Q: A glutamate sits among hydrophobic side chains on the strands of our target, a cupin type-2 domain-containing protein. How does this nanobody meet it?

Target: MFVYNNDIQLEDLGDGISRKVLAHNDNMMAVEVHFEKGAIGAMHNHPHEQLTYVLSGAFEFTIGDEIKIVKAGDTMYKEPSIEHGCVCLEAGVLLDNFTPMRKDFI

Starting binder: QLQLVESGGGLVQAGGSLRLSCTASGSPDRMGWFRQGPGKEREFVAYINGSASVTYYADSVKGRFTISRDNAKNTLYLQMNSLKSEDTAVYYCAALDFRTLKAFVWGKGTRVTVSS

Predicted complex (target, then binder):
Amino acid sequence: MFVYNNDIQLEDLGDGISRKVLAHNDNMMAVEVHFEKGAIGAMHNHPHEQLTYVLSGAFEFTIGDEIKIVKAGDTMYKEPSIEHGCVCLEAGVLLDNFTPMRKDFI
Amino acid sequence: QLQLVESGGGLVQAGGSLRLSCTASGSPDRMGWFRQGPGKEREFVAYINGSASVTYYADSVKGRFTISRDNAKNTLYLQMNSLKSEDTAVYYCAALDFRTLKAFVWGKGTRVTVSS
Repeated sequence: MFVYNNDIQLEDLGDGISRKVLAHNDNMMAVEVHFEKGAIGAMHNHPHEQLTYVLSGAFEFTIGDEIKIVKAGDTMYKEPSIEHGCVCLEAGVLLDNFTPMRKDFI
Repeated sequence: QLQLVESGGGLVQAGGSLRLSCTASGSPDRMGWFRQGPGKEREFVAYINGSASVTYYADSVKGRFTISRDNAKNTLYLQMNSLKSEDTAVYYCAALDFRTLKAFVWGKGTRVTVSS
């Protein structure tokens, strides 16, 4: 399966956040999330495991009790159901990888 | 509504120093400084979390600027040293509370002019 990024339109989620659902099957899903500077990824949780790669920008992430700055090239693992959120400090893009897939995104 | 009031801006010669202050009407959690130069978009300068355990600086100011806060006074500071003409901007205080806000709340700004 090939998924070409330029064939996918950004879905506006409001409040300076937008997303593209990329390649997926039932077991895994890749998603780009685009943040304007100052945009807030609200604290939330979900049962899906999540690996996030920072493609660009700078963010403060909260994952459970840990609070860290992450930048392009950094990665984060988020356990099933762990509370997490972020503040976008410099405009950027996250590549979120979920297992199993986020059925609620499609 | 959370209110933010900046002070300490002014005219300073290149190589000089200024200290900006921002007083909050409440107890905001995350705070930061942004700036907007002539004909430019507002850009990130510095960030500090509620406990002051995490700070982050834009590359253009790293090593010259220091962000700090006094939570007893609900006051944010920006110590600006080794000022350059490129630092000329309106400086905005920003604050966030994850529980109540979806974005930063902004002050009205304080002007900094760096002359050579």

A: That is target Glu60, held by binder Arg30 and Tyr47. Numbering is sequential along each chain, with no antibody scheme. Nothing is measured in a lab: structures and outcomes alike are computed predictions.

Q: Each trial mutates the best binder so far, the baseline. What does Phe104 to Gln do?

A: Phe104 rests against target Gly38 and Val87. The mutation is predicted to be very damaging. No reliable binding pose emerges, perhaps because a polar amide covers this patch poorly.

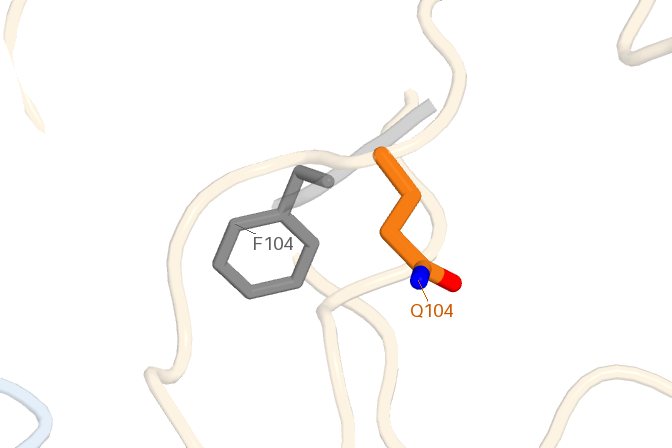
Phe104 to Gln, old binder overlaid on the new pose, with the old side chain gray, the new orange, and no target residue (otherwise blue) in range. Each close-up shows one of several predicted models, with close polar atoms joined by dashes; some don't hold up in repeat predictions, and the text doesn't count them.

Q: And Phe104 to Val?

A: Replacing the same ring gives what is expected to be a much weaker binder. Its placement is uncertain, suggesting that a small hydrophobic group is not enough.

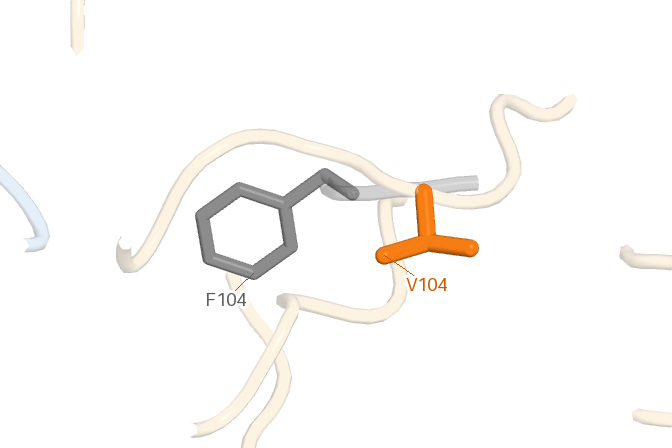
Phe104 to Val, overlaid, with no target residue in range.

Q: What about Tyr47 to His?

A: Tyr47 hydrogen-bonds to target Glu60 and lies against it and Leu89. Histidine is predicted to be severely damaging. The complex is unsettled, possibly because the shorter ring cannot span those contacts.

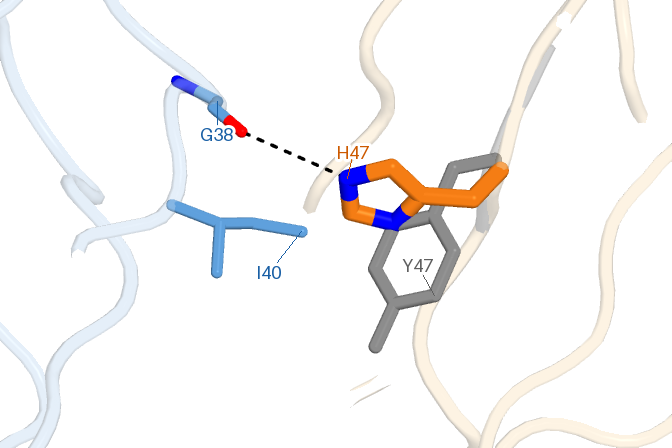
Tyr47 to His, overlaid, with target Gly38 and Ile40.

Q: How does Ala103 to Arg fare?

A: Ala103 only grazes target Gly38 and Ile40. The mutant is expected to be a stronger binder and becomes the baseline. Arginine forms a salt bridge with target Glu36, leans on Asp15 and hydrogen-bonds to its backbone. Reaching these acidic loops probably outweighs binder Tyr56 losing target Glu90.

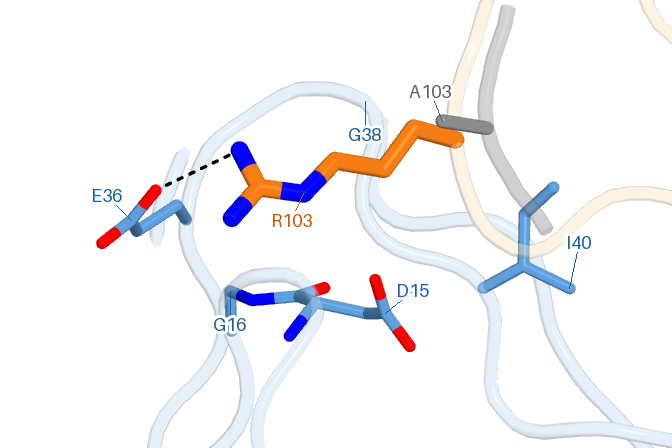
Ala103 to Arg, with target Asp15 and Glu36.

Q: And Leu96 to Gly?

A: Leu96 contacts target Ile40 and Val87. Glycine is predicted to be highly advantageous and is carried forward. It just brushes Ile40, while binder Phe104 gains target Leu89. Removing bulk may let neighbouring residues settle closer.

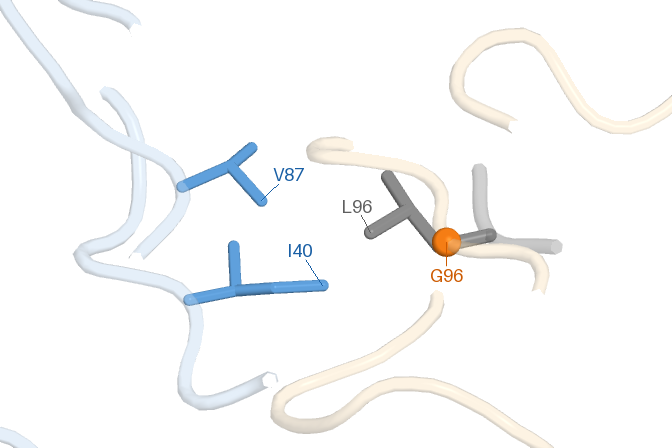
Leu96 to Gly, with target Ile40 and Val87.

Q: What comes of Val54 to Tyr?

A: Val54 nestles against target Ile67 and Ile69. A much weaker binder is expected. Tyrosine keeps only Ile67, and binder Arg103 loses its hydrogen bond to target Asp15's backbone. The ring may be too large here.

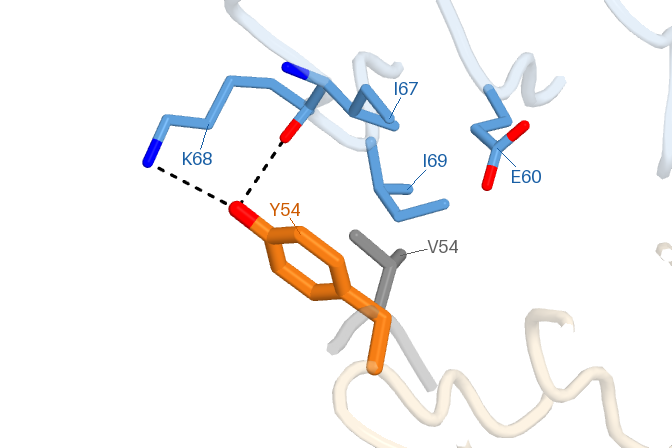
Val54 to Tyr, with target Ile67 and Ile69.

Q: What about Pro28 to Val, Asn49 to Tyr and Phe98 to Leu together?

A: Pro28 has no lasting contact, Asn49 skims target Glu60 and Ile67, and Phe98 covers target Ile40, Met43, Gly85, Cys86 and Val87. The set is predicted to be advantageous, so all three join the baseline. Val28 stays uninvolved, Tyr49 rests on Ile67, and Leu98 keeps Met43, Gly85 and Cys86, adding a backbone hydrogen bond with Met43. Binder Arg30, Tyr47 and Arg99 also gain packing. The fit may be snugger, but no single mutation can take credit.

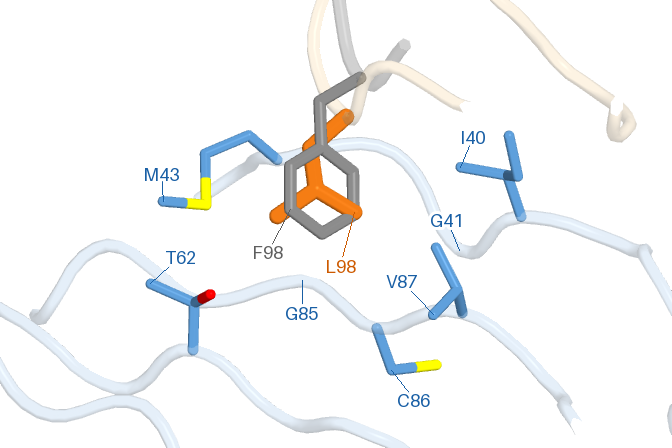
Phe98 to Leu, with target Met43, Gly85 and Cys86.

Q: And Tyr56 to Lys, Arg103 to Asp and Phe104 to Leu?

A: Tyr56 contacts target Ala58, Ile69, Lys71 and Leu89. Arg103 now forms salt bridges with target Asp15 and Glu36. Phe104 covers target Gly38, Val87 and Leu89, with a backbone hydrogen bond to Gly38. The combination is predicted to be very damaging, leaving no dependable pose. Charge repulsion and lost aromatic packing are plausible but inseparable causes.

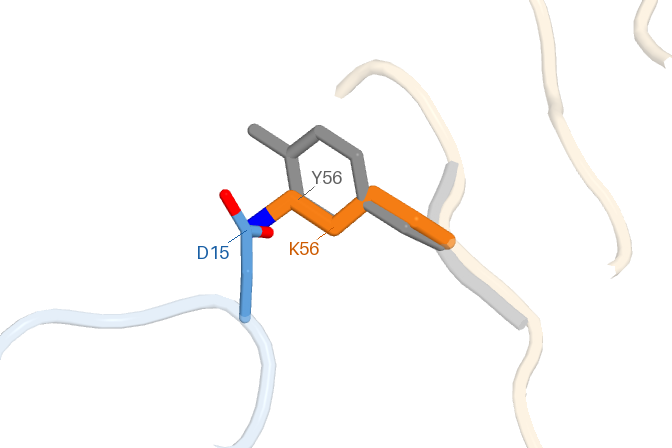
Tyr56 to Lys, overlaid, with target Asp15.

Q: How about Tyr49 to Asn, Arg103 to Lys and Phe104 to Pro?

A: Tyr49 touches target Ile67, and the other two hold the contacts just described. This is expected to be a weaker binder. Asn49 and Lys103 make only glancing contact, and binder Glu41 loses its salt bridge to target Lys37. Pro104 meets target Gly38 and Ile40 without the backbone bond, perhaps because proline lacks an amide hydrogen. The blame cannot be apportioned.

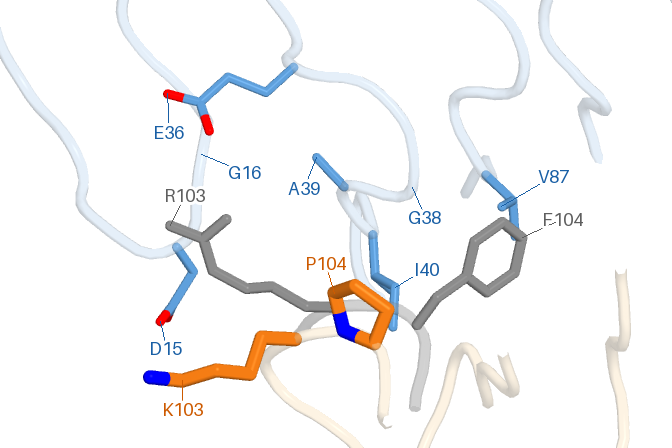
Phe104 to Pro and Arg103 to Lys, with target Asp15, Gly38 and Ile40.

Q: And Arg30 to His, Ser51 to Asp and Phe104 to Met?

A: Arg30 forms a salt bridge with target Glu60 and hydrogen-bonds to Thr62, Ser51 has no stable partner, and Phe104 covers its usual patch. Together the mutations are predicted to be damaging. His30 scarcely reaches the target, Asp51 stays free, and Met104 keeps the backbone bond but loses target Leu89. Either loss could contribute.

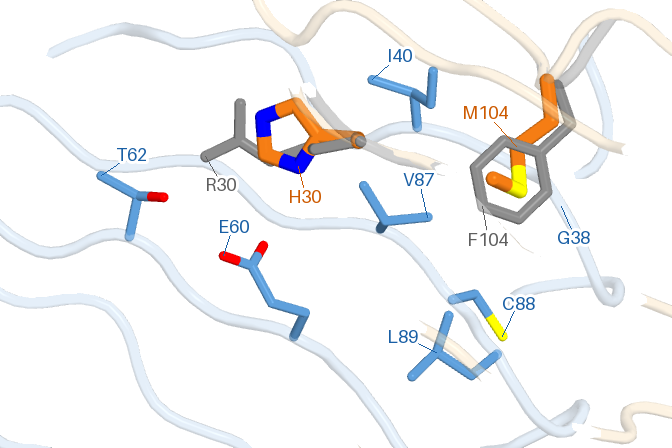
Phe104 to Met and Arg30 to His, with target Glu60, Thr62 and Leu89.

Q: What does Tyr47 to Asn do?

A: Tyr47 still bonds to target Glu60 and now lies against Ile69, Val87 and Leu89. The mutant is expected to be a far weaker binder. No trustworthy pose appears, probably because a small amide cannot replace the ring's packing.

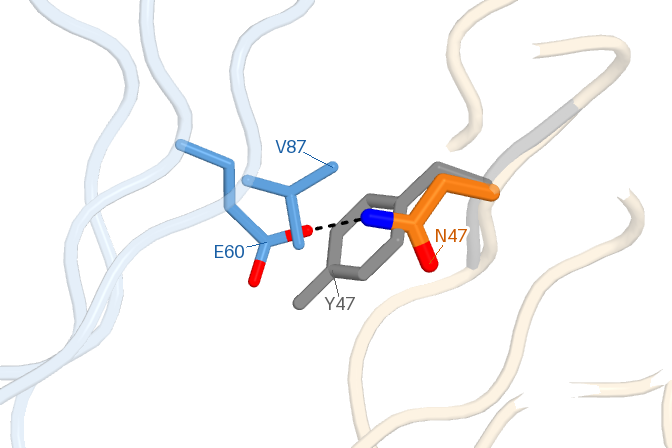
Tyr47 to Asn, overlaid, with target Glu60 and Val87.

Q: And Phe104 to Gln on this baseline?

A: Phe104 here spans target Gly38, Val87 and Leu89. Glutamine is again predicted to be very damaging. It keeps the backbone bond and Val87 but loses the other packing, and binder Phe34 and Tyr47 lose target Lys37 and Ile69 respectively. The backbone bond alone seems insufficient.

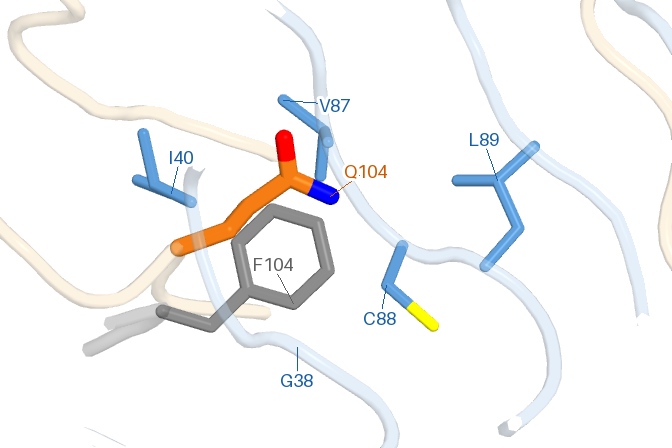
Phe104 to Gln, with target Gly38, Val87 and Leu89.

Q: What about Val54 to Ile, Gly96 to Thr and Leu98 to Trp?

A: Val54 contacts target Ile67 and Ile69, Gly96 grazes target Ile40, and Leu98 holds target Met43, Gly85 and Cys86. A weaker binder is expected. Ile54 keeps its partners, and Thr96 and Trp98 add packing. However, the backbone bond to Met43 disappears, as do the links from binder Arg30 to target Thr62 and binder Glu41 to target Lys37. The combined bulk may displace these polar pairs.

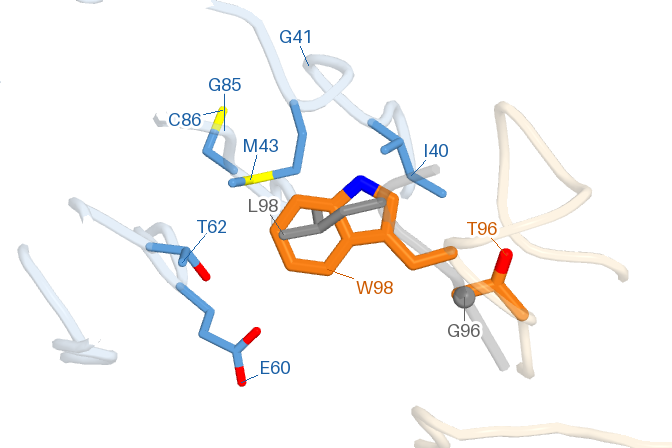
Leu98 to Trp and Gly96 to Thr, with target Ile40, Met43 and Thr62.

Q: How does Arg30 to Lys fare?

A: Arg30 lies along target Glu60, pairs with its charge and bonds to Thr62. Lysine is predicted to be severely damaging. The salt bridge survives, but the packing and hydrogen bond go, and contacts shift around target Ile67. Arginine's flat, branched tip apparently offers more than charge.

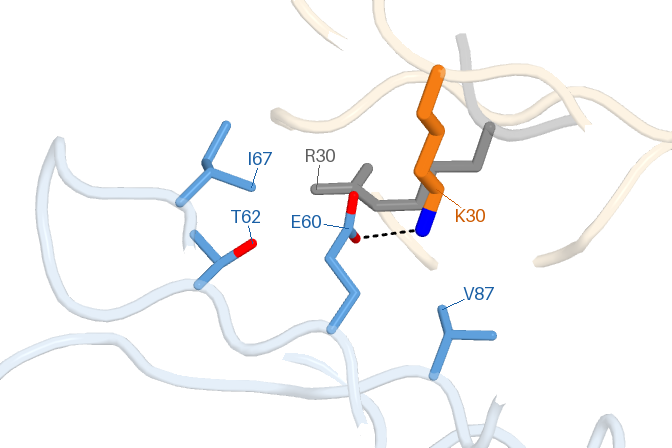
Arg30 to Lys, with target Glu60 and Thr62.

Q: And Tyr47 to Lys?

A: Tyr47 links target Glu60 with its hydrophobic neighbours. This variant is expected to be a much weaker binder. It has no convincing placement, so a complementary charge seems no substitute for the ring and hydroxyl.

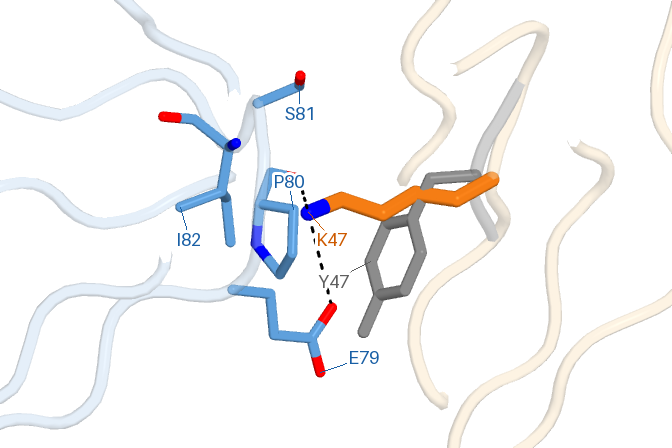
Tyr47 to Lys, overlaid, with target Glu79 through Ile82.

Q: What about Phe104 to Asn?

A: Losing the ring over target Gly38, Val87 and Leu89 is predicted to be highly damaging. The pose becomes uncertain, likely because asparagine is too short and polar.

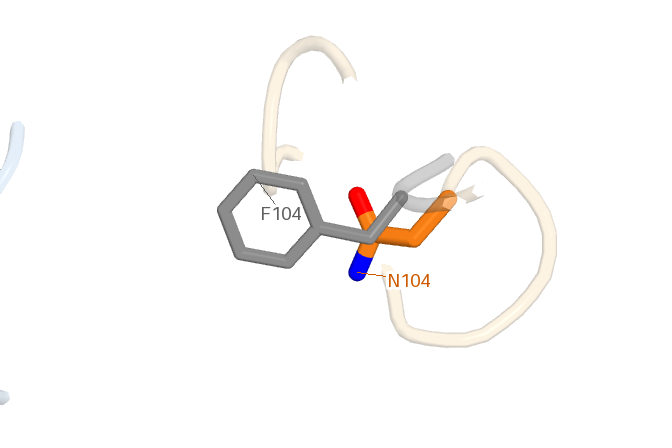
Phe104 to Asn, overlaid, with no target residue in range.

Q: And Arg103 to Lys alone?

A: Arg103 pairs with target Asp15 and Glu36. Lysine is predicted to be tolerated, with about the same result, and the baseline keeps arginine. Lys103 rests on Asp15 without either salt bridge, so a long, positive side chain may suffice.

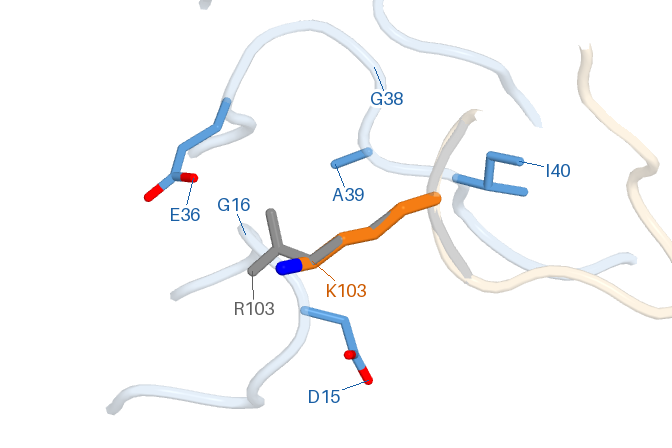
Arg103 to Lys, with target Asp15 and Glu36.

Q: Which design ranks best overall?

A: The one combining Pro28 to Val, Asn49 to Tyr, Leu96 to Gly, Phe98 to Leu and Ala103 to Arg. It is expected to be a much stronger binder than the start, and its interface is confidently predicted.

Final binder: QLQLVESGGGLVQAGGSLRLSCTASGSVDRMGWFRQGPGKEREFVAYIYGSASVTYYADSVKGRFTISRDNAKNTLYLQMNSLKSEDTAVYYCAAGDLRTLKRFVWGKGTRVTVSS

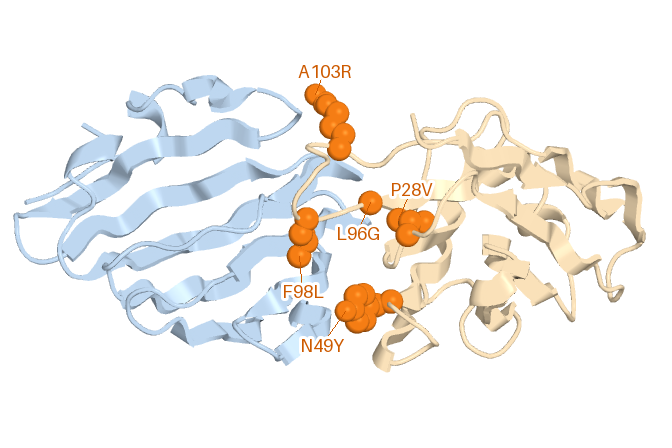
The final complex, target pale blue and binder pale orange, with changed side chains as orange spheres.

Q: What does this target want from a binder?

A: The predictions favor Arg30 and Tyr47 around target Glu60, and Phe104's ring over target Gly38, Val87 and Leu89. They also favor glycine at binder position 96, a compact hydrophobic residue at 54, and a long, positive one at 103, facing the acidic loops. Binder Tyr49 and Leu98 are supported only as part of a group. They argue against bulk at 96, a large ring at 54, and replacing Arg30, Tyr47 or Phe104, even with a swap as mild as arginine to lysine.